Interviewer: One phenylalanine stands out in our target, a response regulatory domain from a Planctomycetota bacterium: it brings a greasy ring to the end of a loop rich in charges. The target sequence is: MAIRIIVAEDHTLIRETLSKFLQQEEDLEVVGQAADGDAAMELTEQLQPDVVLMDVSMPPVLSGLEATRWICRTWPQVKVIALSMYANKPYVTEMLKAGARGYVLKDADFDELLSAIRTVAEGKTYVSSAVNVGAANGG

The binder is a nanobody, numbered sequentially like the target, and it starts as: QVQLQESGGGLVQAGGSLRLSCAVSGITFSTAIMYWYRQAPGKQRELVAIIYQDGLTGYADSAKGRFTISRDNTKNTVYLQMDNLKPEDTAVYYCNAENSYGSYWGQGTQVTVSS

In silico complex, binder last:
Amino acid sequence: MAIRIIVAEDHTLIRETLSKFLQQEEDLEVVGQAADGDAAMELTEQLQPDVVLMDVSMPPVLSGLEATRWICRTWPQVKVIALSMYANKPYVTEMLKAGARGYVLKDADFDELLSAIRTVAEGKTYVSSAVNVGAANGG
Amino acid sequence: QVQLQESGGGLVQAGGSLRLSCAVSGITFSTAIMYWYRQAPGKQRELVAIIYQDGLTGYADSAKGRFTISRDNTKNTVYLQMDNLKPEDTAVYYCNAENSYGSYWGQGTQVTVSS
């Protein structure tokens, strides 16, 4: 059974490139592509994916955060992975609070992204080690 | 400080080729995502090609089959090989590097394709 994925990224070239890469994996299937948070919510309702890869920087501002909050609240079985260039920004903290089960930096290698998808699909949480979140303050 | 320096632009006849280079310093190049954008007069800047840190590449439809992006991590340089150039490829081409700390731009290099 393939892990069914929606890729949400506003830049068409980047969205298509990531989708092609993911589809090379036999256990992954990209079932939808969304250009903004509204489209991500709509496709999630229609397709009920296992995982949504959500670019946190999609315009309009906070589009990905609001979509993540809505998706996670409305369909708890759908897992959201935040995909971001931001390691220390409020977006990291707010995406996790919104219910994202993964946070992966865009400049991480692609084996990390694949591992995150498989981990999150199993119901576990994945956060890139380079990410500095509020949980690190406990140290 | 971060510096991106494009080179290799110029005037070329339609059907010709150019190779753009972008030398990068001040960041860890091997983990940066590298982009080529272009901007024609009076138009919005558009993404032409991307190369990820792992070597995965992507191209705009207007560039597919004619342009090739590559990187040399030993020289901290990204390249754009442009073949079968057309007048509509005339633009300023910009190199862009992105990592988890920021997004950094070069000054651009002019490419002019005459018919």
């Amino acid at each position: 059974m393939a892990i069914r994925i929606i890729v949400a990224e506003d830049h068409t070239l980047i969205r298509e490139t990531l989708s092609k890469f993911l589809q090379q994996e036999e256990d992954l299937e990209v079932v939808g592509q969304a250009a903004d948070g509204d489209a991500a919510m709509e496709l999630t309702e229609q397709l009920q994916p296992d995982v949504v890869l959500m670019d946190v920087s999609m315009p309009p501002v906070l589009s990905g955060l609001e979509a993540t909050r809505w998706i996670c609240r409305t369909w708890p079985q759908v897992k959201v992975i935040a995909l971001s260039m931001y390691a220390n920004k409020p977006y990291v903290t707010e995406m996790l609070k919104a219910g994202a089960r993964g946070y992966v930096l865009k400049d991480a290698d692609f084996d990390e992204l694949l591992s995150a998808i498989r981990t999150v699909a199993e119901g576990k949480t994945y956060v890139s080690s380079a990410v500095n979140v509020g949980a690190a303050n406990g140290g | 400080q971060v510096q991106l320096q494009e080179s290799g632009g110029g005037l070329v006849q339609a059907g010709g080729s150019l190779r753009l280079s972008c030398a990068v310093s001040g960041i860890t190049f091997s983990t940066a995502i590298m982009y080529w954008y272009r901007q024609a007069p009076g138009k919005q800047r558009e993404l032409v090609a991307i190369i990820y840190q792992d070597g995965l590449t992507g191209y705009a439809d207007s560039a597919k089959g004619r342009f090739t992006i590559s990187r040399d991590n030993t020289k901290n340089t990204v390249y754009l090989q442009m073949d079968n150039l057309k007048p509509e490829d005339t633009a300023v081409y910009y190199c862009n590097a992105e990592n988890s700390y920021g997004s950094y731009w070069g000054q651009g290099t002019q490419v002019t394709v005459s018919s």

Designer: That phenylalanine is the target's F110. All structures and binding effects here are computed, not measured. Every mutation is in the binder, and each design is compared with the template, the best so far.

Interviewer: The starting nanobody has no reliable pose, so no contacts can be assigned. Will T31R in CDR1 and D54G in CDR2 let it engage the target more strongly?

Designer: No, less strongly, by prediction. There is still no dependable pose to explain why, and the template stays.

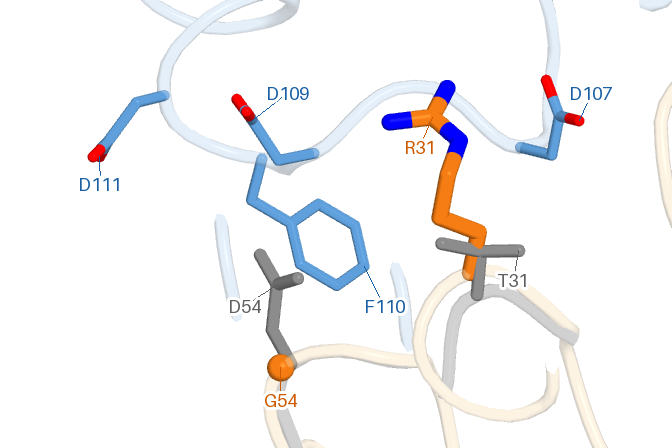
T31R and D54G near target D107, D109, F110 and D111, with old side chains gray, new ones orange and target residues blue. Here and below, any dashes link polar atoms that lie close in one sampled model; the text goes by what most predictions agree on, which may be fewer bonds.

Interviewer: If T57E and Y59V in CDR2 and S100T in CDR3 are made instead, does binding suffer?

Designer: No, predicted binding improves, and this becomes the template. A pose emerges, with E57 grazing target T17, V59 grazing target L13, and T100 brushing target M85, L105 and D107. Such light contacts don't reveal which mutation matters.

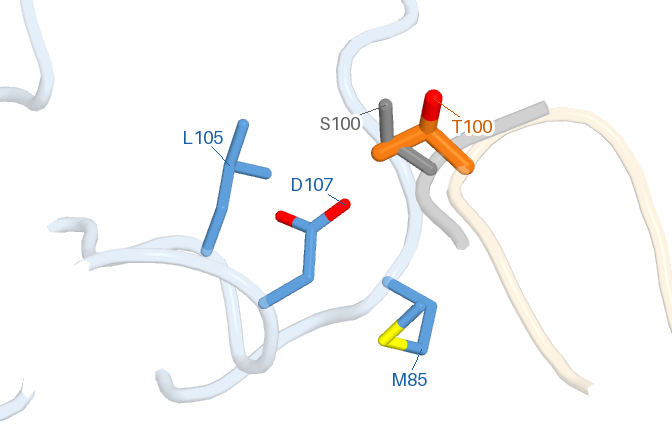
S100T with target M85, L105 and D107.

Interviewer: Binder T31 skims target D107, while I50 in CDR2 rests on target L13 and I14. What verdict would you give T31G with I50L?

Designer: Very unfavorable: predicted binding drops sharply and the pose is lost. Leucine branches differently from isoleucine and may fit that helix poorly, though glycine could also loosen CDR1.

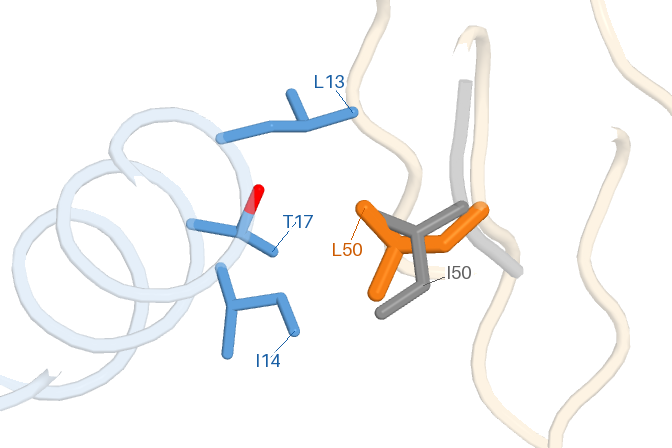
I50L with target L13, I14 and T17.

Interviewer: Binder V59 just reaches target L13, and E98 in CDR3 lies against target M85. What's the verdict on V59Y with E98F?

Designer: Much weaker predicted binding, with no trustworthy pose. Both add aromatic rings, and there may be no room for one or both.

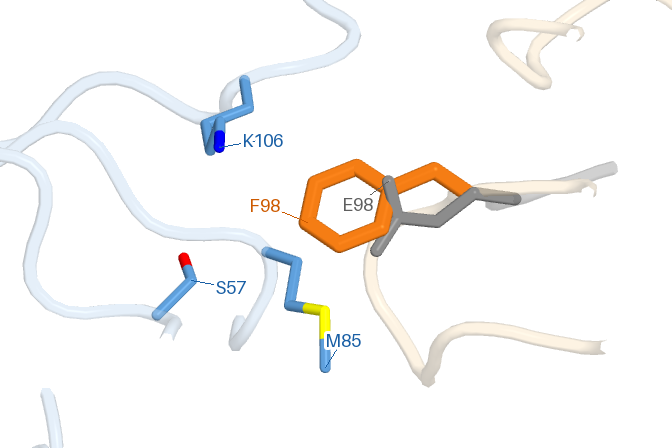
E98F with target S57, M85 and K106.

Interviewer: Binder D54 sits near the like charge of target D109, touches target F110 and hydrogen-bonds to its backbone. Binder L56 covers target T17, F21 and F110. Is D54G with L56P worth synthesizing for tighter binding?

Designer: Yes, likely: the predicted gain is large, and it becomes the template. G54 makes no steady contact, while P56 nestles against target F21 and F110. Binder I50 now reaches target T17, and E57 forms a backbone hydrogen bond to target K20. Binder Q53 trades target D107 for D109, and Y52 leaves target F110. Relieved repulsion and a stiffer loop may both help, but D54G also appeared in a poorer design, so I can't credit it alone.

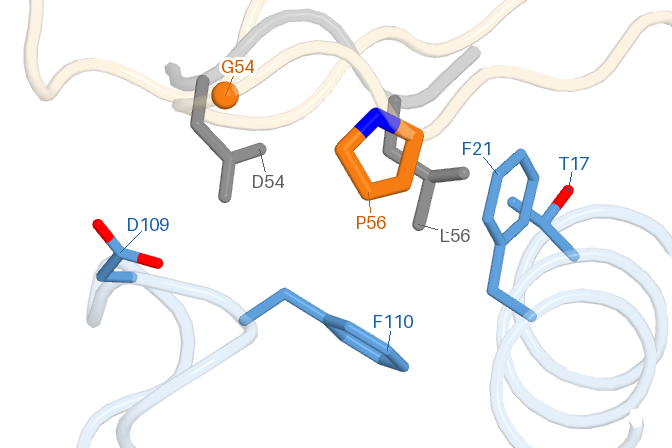
L56P and D54G with target T17, F21, D109 and F110.

Interviewer: Binder I33 in CDR1 leans on target K106 and D107, and I50 on target L13, I14 and T17. Could you tell me whether I33A with I50L makes a weaker binder?

Designer: Yes, far weaker in the model, with no credible pose. Alanine would give up packing against the target loop, and I50L has now featured in two steep drops, making both suspect.

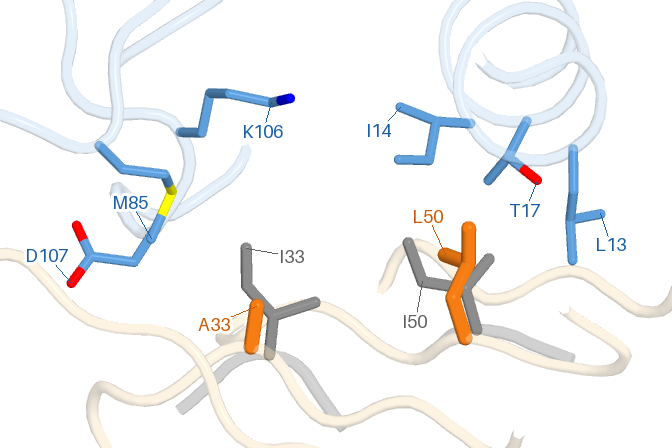
I50L and I33A with target L13, I14, T17, M85, K106 and D107.

Interviewer: With binder I50 on that helix, V59 at the edge of target L13 and E98 on target M85, will I50V, V59M and E98Y strengthen engagement?

Designer: No, it is expected to weaken greatly, and the pose dissolves. Valine may leave a gap or tyrosine may crowd the methionine, but the three effects can't be separated.

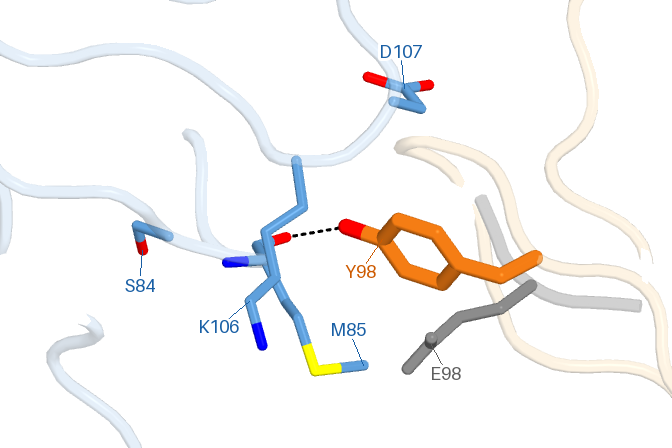
E98Y with target S84, M85, K106 and D107.

Interviewer: Binder I33 meets target K106 and D107, P56 meets target F21 and F110, and E57 has its backbone bond to target K20. Does binding suffer with I33V, P56L and E57S?

Designer: Yes, badly, by prediction, and no firm pose remains. An earlier template docked with L56, so leucine alone is an incomplete explanation. Trimming the other two side chains may add to the cost.

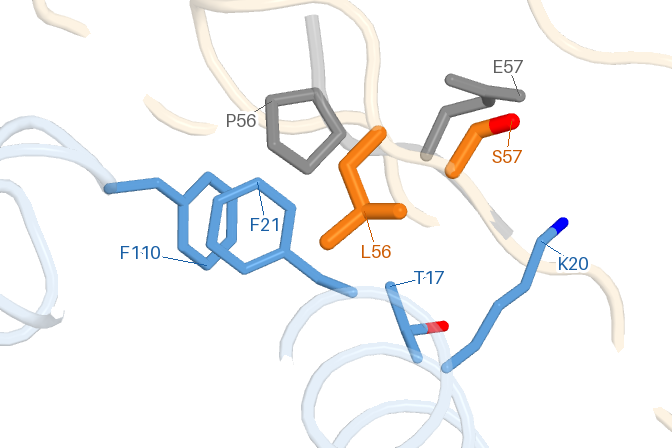
P56L and E57S with target T17, K20, F21 and F110.

Interviewer: Binder T31 still skims target D107, I50 holds the helix and E98 touches target M85. How would you judge T31K, I50V and E98L?

Designer: Strongly unfavorable: computed binding falls and the pose goes. Lysine near an aspartate and leucine near a methionine sound attractive, but any benefit is apparently outweighed, perhaps by shortening I50 or losing the glutamate.

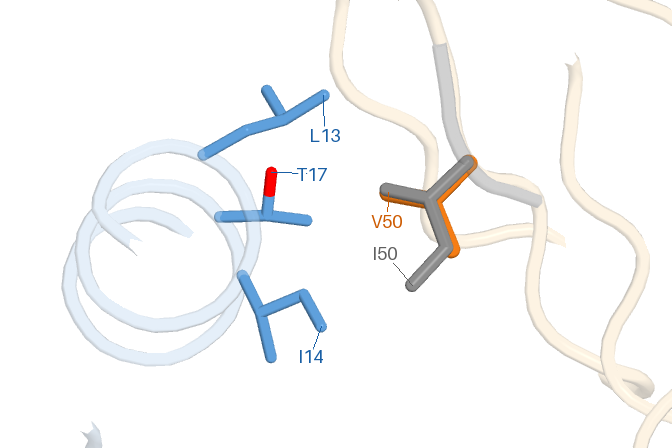
I50V with target L13, I14 and T17.

Interviewer: In CDR2, Y52 lies on target T17 and L18, and Q53 on target D109. What's the verdict on Y52F with Q53N?

Designer: Favorable: stronger predicted binding, so both enter the template. F52 keeps the same partners without a hydroxyl. N53 hydrogen-bonds to the backbone of target D107, presses against target A108 and D109, and makes a backbone-to-backbone bond with target F110. Binder E57 also gains target F21, while framework L47 loses target I14. The shorter amide plausibly draws the two loops together, though F52 may contribute.

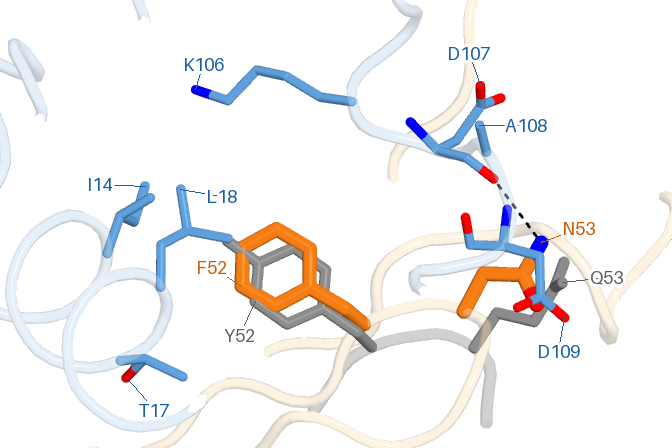
Q53N and Y52F with target I14, T17, L18, K106, D107, A108 and D109.

Interviewer: Binder P56 sits against target F21 and F110, and G58 lightly touches target L13, T17 and K20. Is P56F with G58Y worth making?

Designer: No, it probably binds far worse, and the model finds no convincing pose. Two large rings likely overfill the space where compact residues let CDR2 approach the helix.

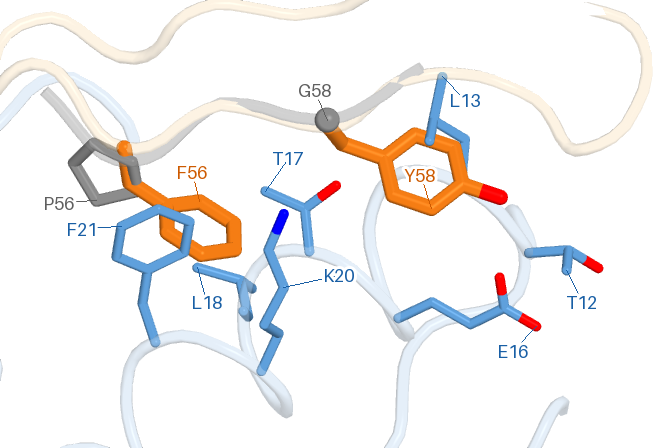
P56F and G58Y, laid onto the template's pose, with target L13, E16, T17, K20 and F21.

Interviewer: Binder I50 covers target L13, I14 and T17, and N53 bonds to the target backbone at D107 and F110. I wonder whether I50D with N53F weakens binding.

Designer: Yes, greatly, in the prediction, and the pose is lost. Aspartate would put a charge on a mostly greasy patch, while phenylalanine adds bulk and has no side-chain hydrogen-bonding group to match asparagine's.

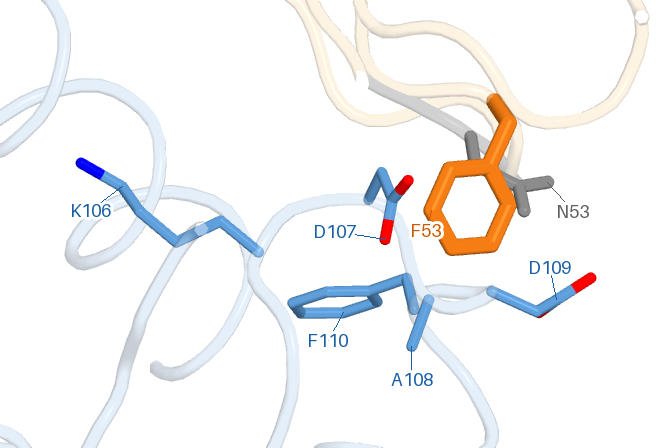
N53F, laid onto the template's pose, with target K106, D107, A108, D109 and F110.

Interviewer: Binder F52 rests on target T17 and L18, and G54 now grazes target D109 and F110. Will F52Y with G54P engage more strongly?

Designer: No, far less strongly as modelled, with no settled pose. Earlier templates accommodated Y52, so I suspect the proline more, since it restricts the backbone angles this turn can adopt.

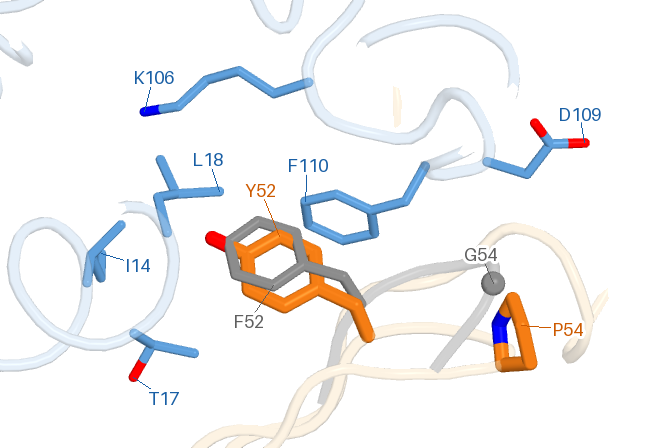
F52Y and G54P with target I14, T17, L18, K106, D109 and F110.

Interviewer: Binder Y35, by CDR1, brushes target I14, which I50 also covers along with target L13 and T17. Does binding suffer with Y35E and I50K?

Designer: Yes, predicted binding suffers severely and the pose vanishes. Both bring charges to a largely nonpolar surface, where shedding their water is probably costly.

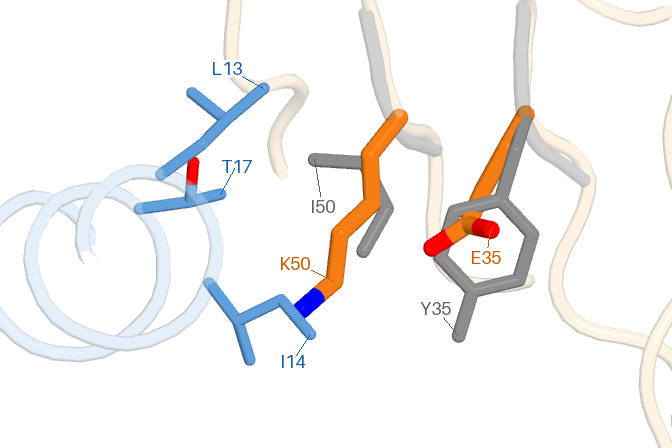
I50K and Y35E, laid onto the template's pose, with target L13, I14 and T17.

Interviewer: Binder G54 only grazes target D109 and F110, as V59 does target L13. Your verdict on G54N with V59L?

Designer: Very unfavorable for predicted binding, although a pose survives. L59 still just reaches target L13, and N54 now presses on target D109 and F110. But binder N53 loses its packing on target A108 and D109 and its backbone bond to target F110. The new side chain seems to displace a more valuable neighbor.

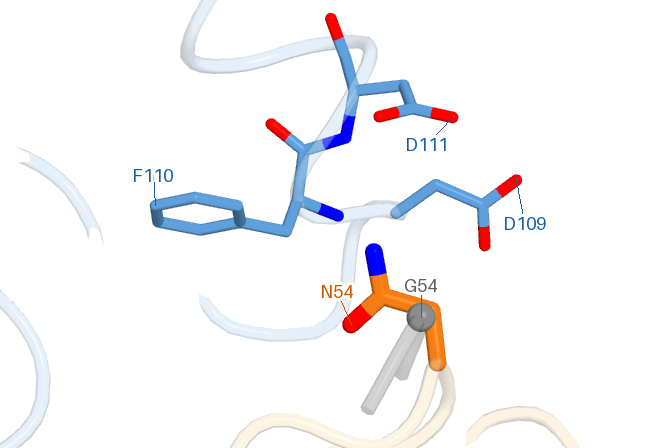
G54N with target D109, F110 and D111.

Interviewer: Which design is best overall?

Designer: The one carrying Y52F, Q53N, D54G, L56P, T57E, Y59V and S100T. It has a confident modelled interface and is predicted to bind far better than the start. Its sequence is: QVQLQESGGGLVQAGGSLRLSCAVSGITFSTAIMYWYRQAPGKQRELVAIIFNGGPEGVADSAKGRFTISRDNTKNTVYLQMDNLKPEDTAVYYCNAENTYGSYWGQGTQVTVSS

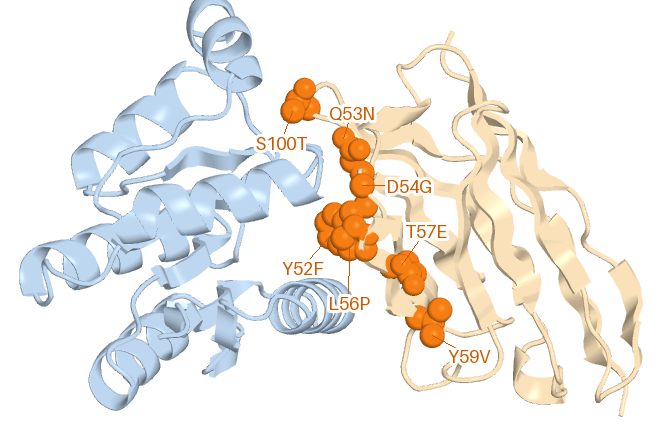
The final complex, target pale blue and binder pale orange, with side chains that differ from the start as orange spheres.

Interviewer: So what does this target want from a binder?

Designer: The predictions favor a closely fitted CDR2. That means nonpolar I50 on target L13, I14 and T17, aromatic F52 on target T17 and L18, and compact P56 against target F21 and F110. The target's loop suits the short amide of N53, with glycine beside it at 54, while E57 bonds to target K20 through the backbone.

Around that core, binder I33 meets target M85, K106 and D107, E98 meets target M85, T100 meets target L105, and L47 meets target H11 and L13. Binder D61 remains near the like charge of target E16, with untested effect.

The predictions discourage charges on the greasy helix patch, bulky rings at binder positions 53, 56, 58 and 98, and replacing G54 or I50, even conservatively. Since mutations always came in groups, each of these preferences is an inference.